Designing a nanobody against a Lactobacillus PRD domain-containing protein

A surface that mixes oily and aromatic side chains with charged ones poses a chemical problem: a binder has to displace water from the nonpolar parts without stranding the charges beside them. The site considered here, formed by helices and loops of a PRD domain-containing protein from Lactobacillus, is such a surface.

Target sequence: MQITNLISGIISIIQFQYKLTLDTNSFNYSRFITHLRILLVRLLRNHPNPNQKLDPSLLSFMKIKYNKAYDTAERIATYLHSKMGWTLDSDDKFYLVLHIFRVTSRQEK

Starting nanobody sequence: DVQLVESGGGLVQPGGSLRLSCAASESIADVDVMAWYRQGPGEQRELVAVIIFETDTFYADSVKGRFTISRDNAKNMVYLLMSNLRPEDTAVYYCNRLGGEPWGQGTQVTVSS

Folding the sequences together gives this model.
Amino acid sequence: MQITNLISGIISIIQFQYKLTLDTNSFNYSRFITHLRILLVRLLRNHPNPNQKLDPSLLSFMKIKYNKAYDTAERIATYLHSKMGWTLDSDDKFYLVLHIFRVTSRQEK
Amino acid sequence: DVQLVESGGGLVQPGGSLRLSCAASESIADVDVMAWYRQGPGEQRELVAVIIFETDTFYADSVKGRFTISRDNAKNMVYLLMSNLRPEDTAVYYCNRLGGEPWGQGTQVTVSS
Repeated sequence: MQITNLISGIISIIQFQYKLTLDTNSFNYSRFITHLRILLVRLLRNHPNPNQKLDPSLLSFMKIKYNKAYDTAERIATYLHSKMGWTLDSDDKFYLVLHIFRVTSRQEK
Repeated sequence: DVQLVESGGGLVQPGGSLRLSCAASESIADVDVMAWYRQGPGEQRELVAVIIFETDTFYADSVKGRFTISRDNAKNMVYLLMSNLRPEDTAVYYCNRLGGEPWGQGTQVTVSS
């Protein structure tokens, strides 16, 4: 219930930011939802991220290369912090950017 | 568990070239980020190159302009083309998904006289 509501909020942020409706029948959407559930369940159980220290220059590269997806991921991070008090680490942000880019790139074309 | 087998290492003179290969035991088409790492004698493993999706690449400053990462998802292969090799490139080279475990055995690259 709570995870489903958070996912709905995340999807709404993406659709608003990109001015599109995601194709819920696509493989990329199903993959994105799966990864979101894994992330949110880990955060809800307060499990630590298992140790990956992302090179800060790689995250800076992501901000430049995938700018719109990065900005959207920052808005999602703010949303999750506002709703649950959670803070996404650099690894979580990195993969969230990639998933947003993948799920939206076919939709924009 | 995906098993990764690195190959293509060897002894090469400074200025030489090598092409490393990484064979995955299962499909990597769904793995968004693949990377090469290296570990020199007595050093920590360090990130060398990253390929995001199929074409977007990121390199450590020490290898930028000399190394090229690529991947062939149809063959389940990741490659590292190394050119203008230097003695400080001497290391065991590993491939993995970014932040992944377990590690393969790696392939030794030795750049020496």

Residues are numbered sequentially along each chain, not by an antibody scheme. All structures and effects on binding come from computation rather than experiment. Each candidate is made from and compared with the current lead, which at first is the starting nanobody.

What does p.Asp32Pro do in the nanobody's CDR1? It is predicted to leave binding about the same, so the current lead stays. Asp32 forms salt bridges with the target's Arg31 and Arg102, whereas proline rests against target Tyr95 and Leu98. Nanobody Asp30 exchanges its backbone hydrogen bond to Arg31 for a salt bridge, and nanobody Phe53 loses contact with target Tyr66. The gains and losses may roughly cancel.

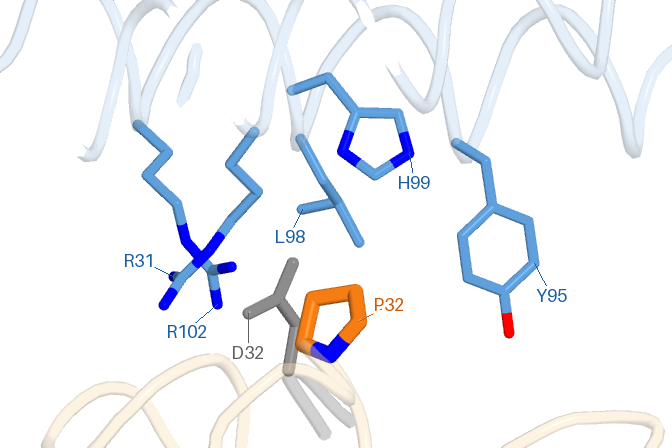
The p.Asp32Pro site, with the old side chain in gray, the new one in orange, and target Arg31, Tyr95, Leu98, His99 and Arg102 in blue. The close-ups each come from a single predicted structure, whose polar contacts are dashed; the text goes by what most predictions agree on, which may be fewer bonds.

How does p.Phe53Asn, in CDR2, fare? This mutation is predicted to weaken binding greatly and is not kept. In the current lead, the Phe53 ring lies among the target's Tyr66, Leu98, Phe101 and Arg102. A small polar amide may be a poor substitute in these largely nonpolar surroundings, but the candidate cannot be placed reliably on the target, so its new contacts are unknown.

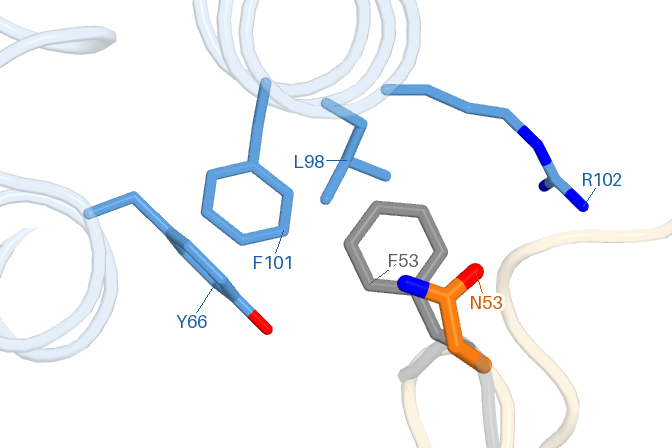
The p.Phe53Asn variant laid onto the earlier design's pose, with target Tyr66, Leu98, Phe101 and Arg102.

What if p.Phe53Gly removes that side chain altogether? Binding is predicted to diminish, and the current lead is unchanged. Glycine offers nothing to replace the ring's contacts and also makes the backbone more flexible. With no dependable pose for this candidate, it is unclear why the loss is smaller than with asparagine.

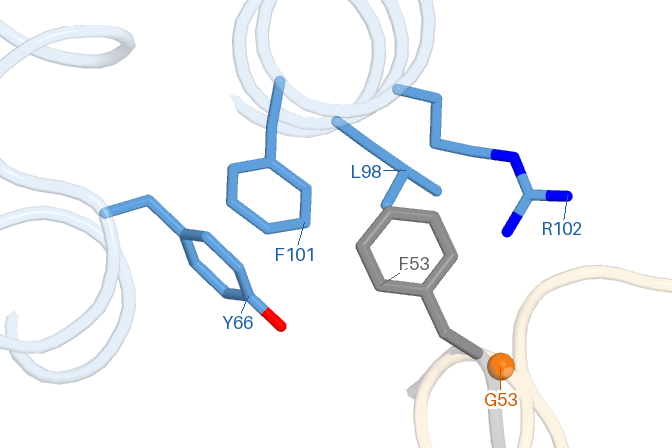
A close-up of p.Phe53Gly with target Tyr66, Leu98, Phe101 and Arg102.

What follows from p.Phe53Gln, which supplies a longer amide? It is predicted to weaken binding sharply, so Phe53 stays. Glutamine reaches farther than asparagine but still lacks a broad nonpolar face to set against target Tyr66 and Phe101. That explanation is tentative, since this candidate's placement is also uncertain.

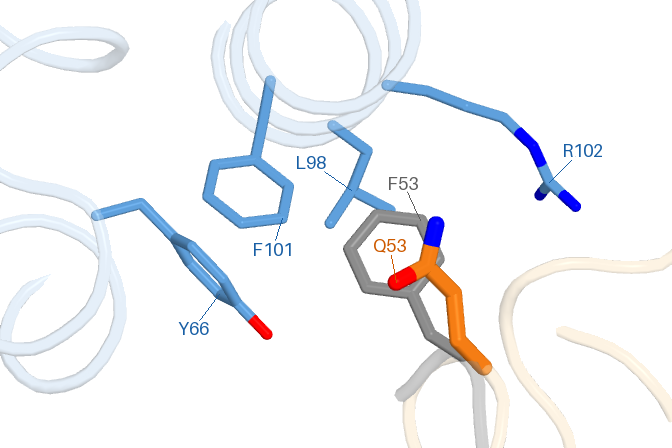
The p.Phe53Gln variant overlaid on the earlier design's pose, beside target Tyr66, Leu98, Phe101 and Arg102.

How does binding respond to p.Asp30Phe in CDR1? Little change is predicted, and the mutation is not carried forward. Asp30 makes a backbone hydrogen bond to target Arg31, while the replacement phenylalanine leans on target Phe27 instead. The aromatic contact appears to be worth about as much as the polar one it replaces.

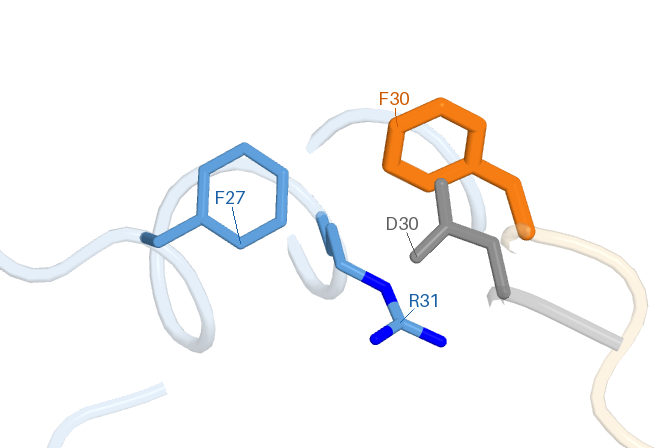
The p.Asp30Phe site with target Phe27 and Arg31.

What happens when p.Asp32Gln and p.Phe53Ser come together? The pair is predicted to make little difference to binding, and the current lead stands. Neither new residue keeps a lasting hold on the target, so the Asp32 salt bridges and the Phe53 ring contacts disappear. Nanobody Ile52 gains a backbone hydrogen bond to target Arg102, while nanobody Asp30 loses its own to target Arg31. These contacts do not readily explain the result, which shows that losing Phe53 is not costly in every setting.

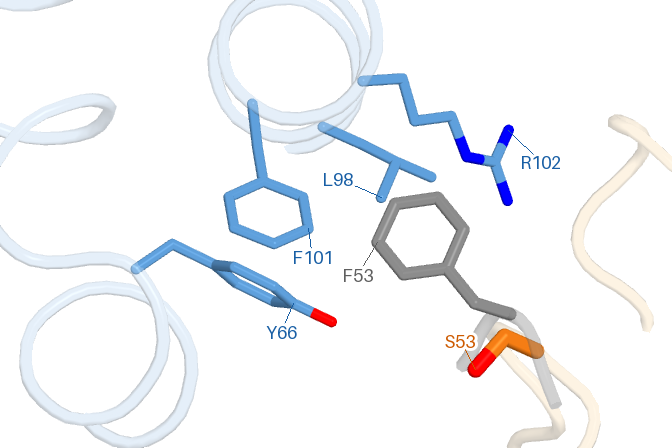
A close-up of p.Phe53Ser with target Tyr66, Leu98, Phe101 and Arg102.

What is the effect of p.Phe58Trp, farther along CDR2? It is predicted to strengthen binding, and this candidate becomes the current lead. Phe58 touches the target's Ser57, Leu58 and Phe61. Tryptophan keeps the contacts with Leu58 and Phe61, reaches target Asp55 and forms a hydrogen bond with Ser57. Its larger ring system carries an NH donor, which plausibly suits a spot where nonpolar and polar surfaces meet.

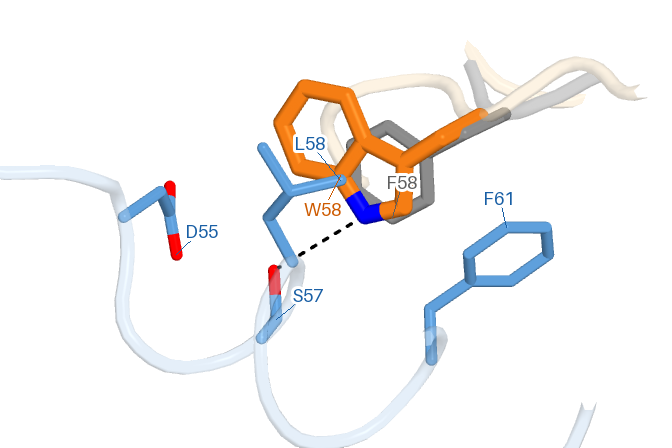
The p.Phe58Trp site with target Asp55, Ser57, Leu58 and Phe61.

How does nearby p.Asp56Tyr compare with the current lead? It is predicted to diminish binding and is set aside. Asp56 lies against target Lys65, forms a salt bridge with it and hydrogen-bonds to target Tyr66. Tyrosine touches both residues but makes neither polar interaction, and nanobody Phe53 loses contact with Tyr66. Added bulk seems not to repay the loss of a matched charge and hydrogen bond.

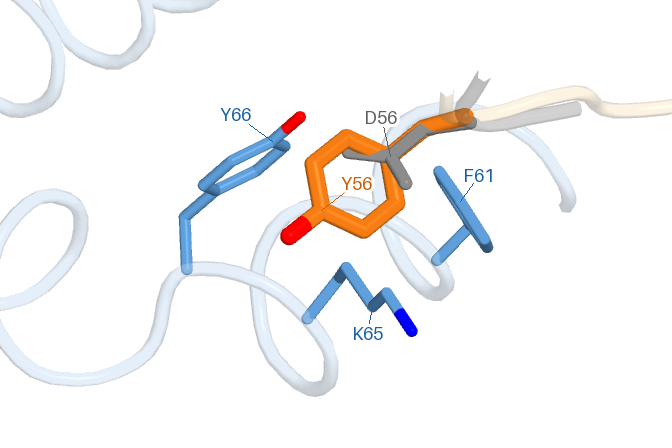
A view of p.Asp56Tyr with target Phe61, Lys65 and Tyr66.

What does p.Trp58Met do? Methionine is predicted to weaken binding severely, so Trp58 remains. Although hydrophobic, this flexible side chain has neither the flat face that tryptophan presents to target Leu58 and Phe61 nor a donor for target Ser57. Those differences may contribute, but there is no trustworthy pose in which to check them.

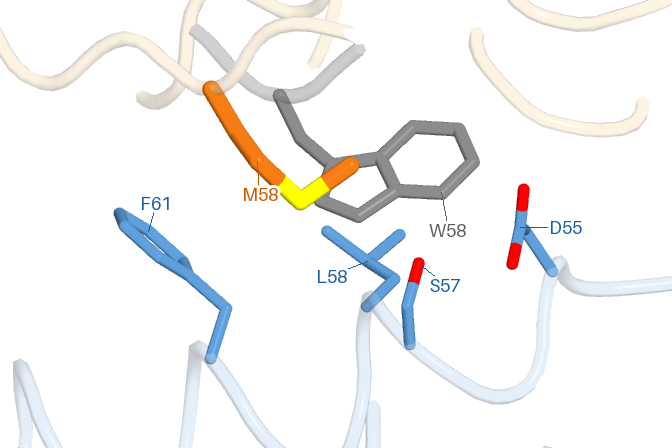
A close-up of p.Trp58Met with target Asp55, Ser57, Leu58 and Phe61.

In CDR3, what comes of p.Gly99Arg? The mutation is predicted to boost binding and joins Trp58 in the current lead. Gly99 only grazes target Asn51 and Gln52. Arginine settles against target Asn51 and Tyr95 and forms salt bridges with target Asp91 and Asp92. It also makes a backbone hydrogen bond to Tyr95, which nanobody Leu98 gives up, and nanobody Ile52 gains contact with target Met62. The likely benefit is a long, positive side chain reaching acids that glycine cannot.

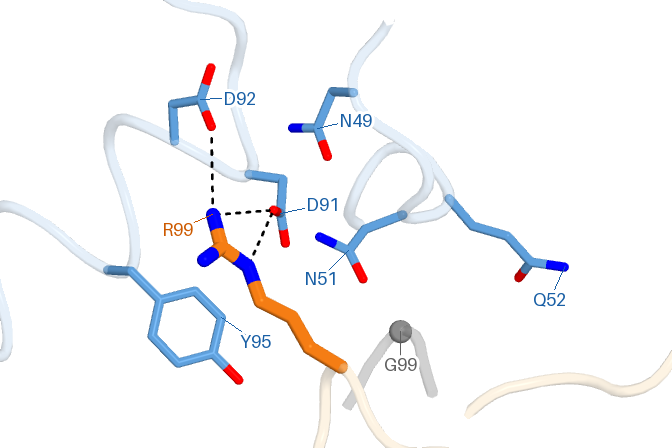
The p.Gly99Arg site with target Asn51, Gln52, Asp91, Asp92 and Tyr95.

How does a candidate carrying p.Asp30Ser and p.Trp58Asn fare? Together they are predicted to weaken binding, and neither is kept. Ser30 preserves the backbone hydrogen bond to target Arg31. Asn58 still meets target Leu58 and Phe61 but loses the Asp55 contact and the Ser57 hydrogen bond, while nanobody Ile52 parts from target Met62. The contacts point toward position 58, though the effects of the two mutations cannot be separated.

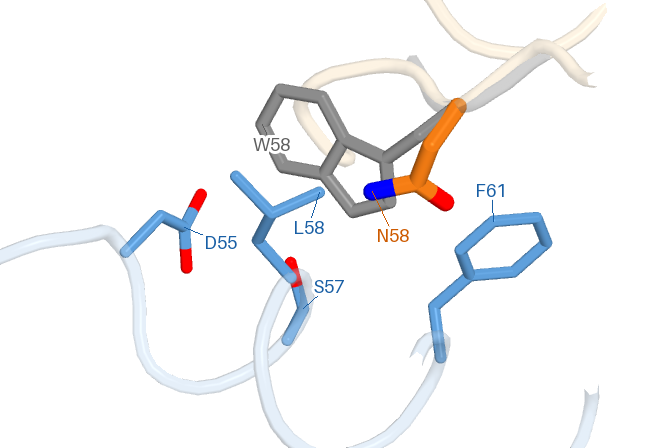
A view of p.Trp58Asn with target Asp55, Ser57, Leu58 and Phe61.

What happens when p.Phe53Arg brings a positive charge into CDR2? Binding is predicted to diminish, leaving the current lead in place. Phe53 here touches target Tyr66, Leu98 and Phe101. Arginine keeps the Phe101 contact and hydrogen-bonds to Tyr66, but no longer covers the leucine. Elsewhere, the nanobody's own Leu98 regains its backbone hydrogen bond to target Tyr95, and its Asp30 loses the one to target Arg31. Reduced nonpolar contact, perhaps along with a like charge near target Arg102, could explain the decline.

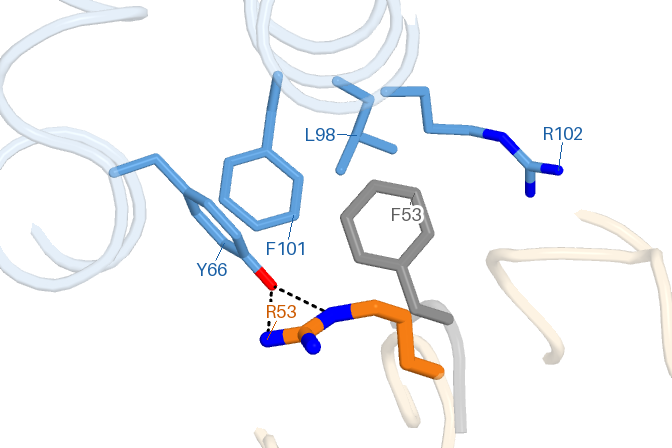
The p.Phe53Arg site with target Tyr66, Leu98, Phe101 and Arg102.

What results from combining p.Asp32Phe in CDR1 with p.Leu98Phe in CDR3? This pair is predicted to strengthen binding, and both enter the current lead. Phe32 gives up the aspartate's salt bridges and nestles among target Arg31, Leu98, His99 and Arg102. Phe98 retains the leucine's contacts with target Leu54, Phe94 and Tyr95, adding target Leu58 and a backbone hydrogen bond to Tyr95.

Other nanobody residues adjust too. Glu54 forms a salt bridge with target Arg102, and Ile52 trades target Met62 for target Leu98. Arg99 gains a hydrogen bond to the backbone of target Gln52 but loses its Asp92 salt bridge and its packing against Tyr95. Broader nonpolar coverage may underlie the gain, but neither mutation can be credited alone.

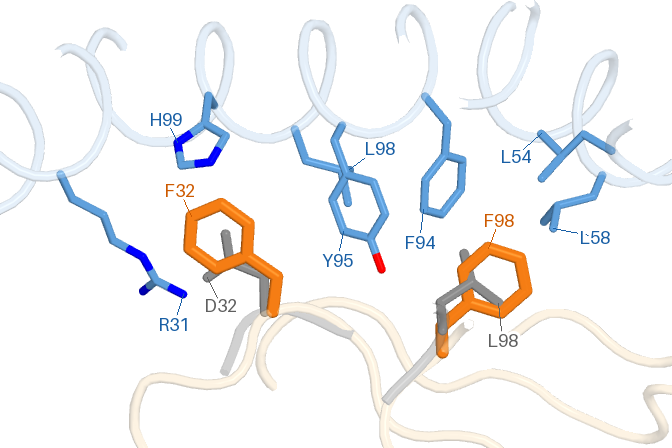
The p.Leu98Phe and p.Asp32Phe sites with target Arg31, Leu54, Leu58, Phe94, Tyr95, Leu98 and His99.

What does p.Phe32Val then do? It is predicted to weaken binding, so Phe32 is retained. Of the ring's target partners, valine reaches only Arg102. Nanobody Asp30 switches from target Arg31 to Arg102, making a backbone hydrogen bond and a salt bridge there. Nanobody Val33 picks up target Leu98, while nanobody Ile52 loses both that residue and target Phe61. Valine is probably too small to span the same patch.

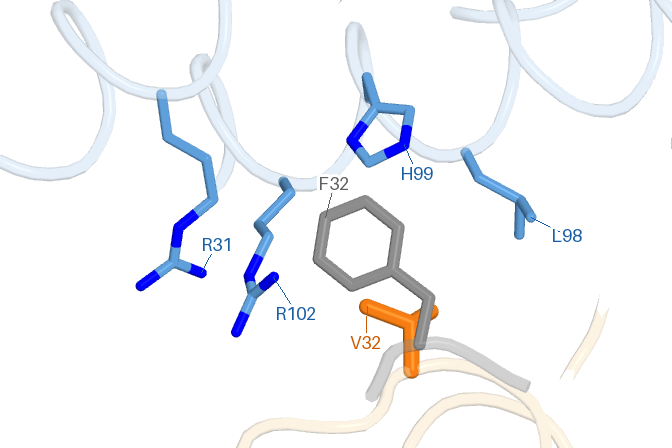
A close-up of p.Phe32Val with target Arg31, Leu98, His99 and Arg102.

How does the interface respond to p.Phe53Pro? Proline is predicted to diminish binding greatly and is not adopted. It makes no persistent contact where the aromatic ring meets target Tyr66, Leu98, Phe101 and Arg102. The nanobody's CDR1 also shifts: Phe32 leaves target Arg31 and His99 for Phe101, Val33 gains target Leu98, and Asp30 moves its backbone hydrogen bond from Arg31 to Arg102. Proline's backbone constraint may compound the lost contacts.

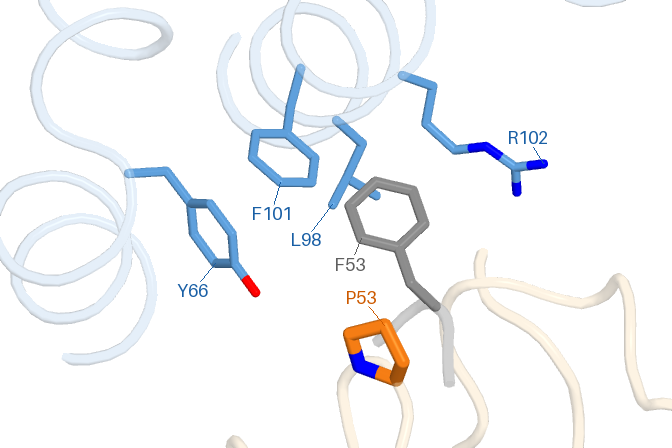
A view of p.Phe53Pro with target Tyr66, Leu98, Phe101 and Arg102.

What does reversing a charge with p.Asp30Lys do? Predicted binding is essentially unchanged, and the current lead keeps Asp30. Both residues touch target Phe27 and make a backbone hydrogen bond to target Arg31. Neither interaction requires a particular charge, which may explain the tolerance.

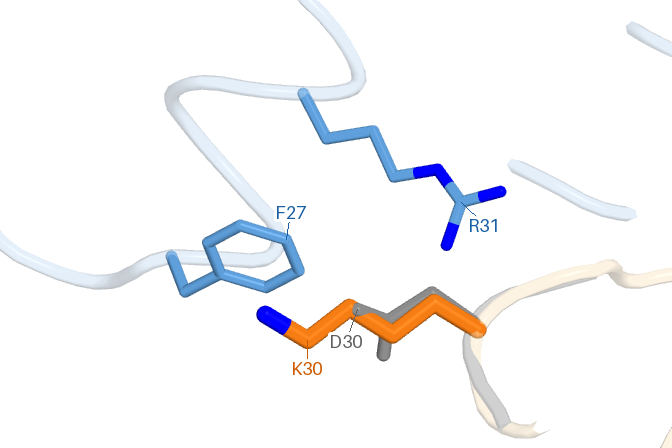
The p.Asp30Lys site with target Phe27 and Arg31.

The best design overall carries p.Asp32Phe, p.Phe58Trp, p.Leu98Phe and p.Gly99Arg. Together these are predicted to strengthen binding greatly over the starting nanobody, and the interface is modelled with confidence.

Final nanobody sequence: DVQLVESGGGLVQPGGSLRLSCAASESIADVFVMAWYRQGPGEQRELVAVIIFETDTWYADSVKGRFTISRDNAKNMVYLLMSNLRPEDTAVYYCNRFRGEPWGQGTQVTVSS

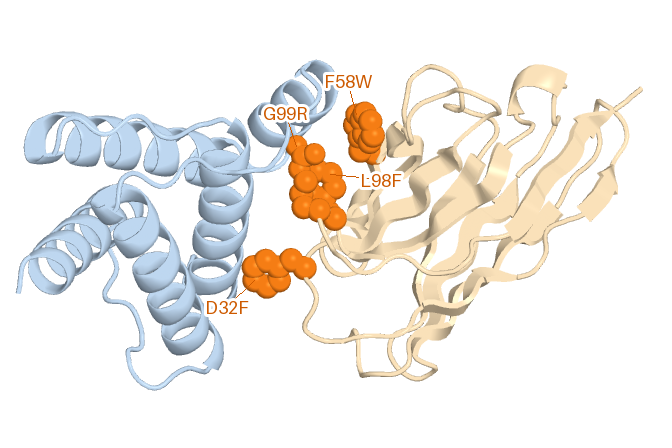
The whole final complex, with the target in pale blue, the nanobody in pale orange and the side chains that differ from the start as orange spheres.

Against this target, the predictions favor aromatic side chains from all three CDRs, supported by matched charges. Nanobody position 58 prefers tryptophan, which covers target Leu58 and Phe61 while hydrogen-bonding to Ser57. Position 53 is best left as phenylalanine, among target Tyr66, Leu98 and Phe101. Phenylalanines at nanobody positions 32 and 98 are favored as a pair, with the ring at 32 also preferred over valine. Around these, the nanobody's Asp56 pairs with target Lys65 and its Arg99 with target Asp91, while its Glu54, never varied, meets target Arg102. Position 30 tolerates acidic, aromatic or basic side chains.

The predictions argue against methionine at 58, against trading the acid at 56 for tyrosine, and against glycine, proline, amides or arginine at 53, although serine there is tolerated alongside Gln32. They favor a larger ring where it extends nonpolar coverage, and a charge where an opposite one lies within reach, but neither as a rule for every position.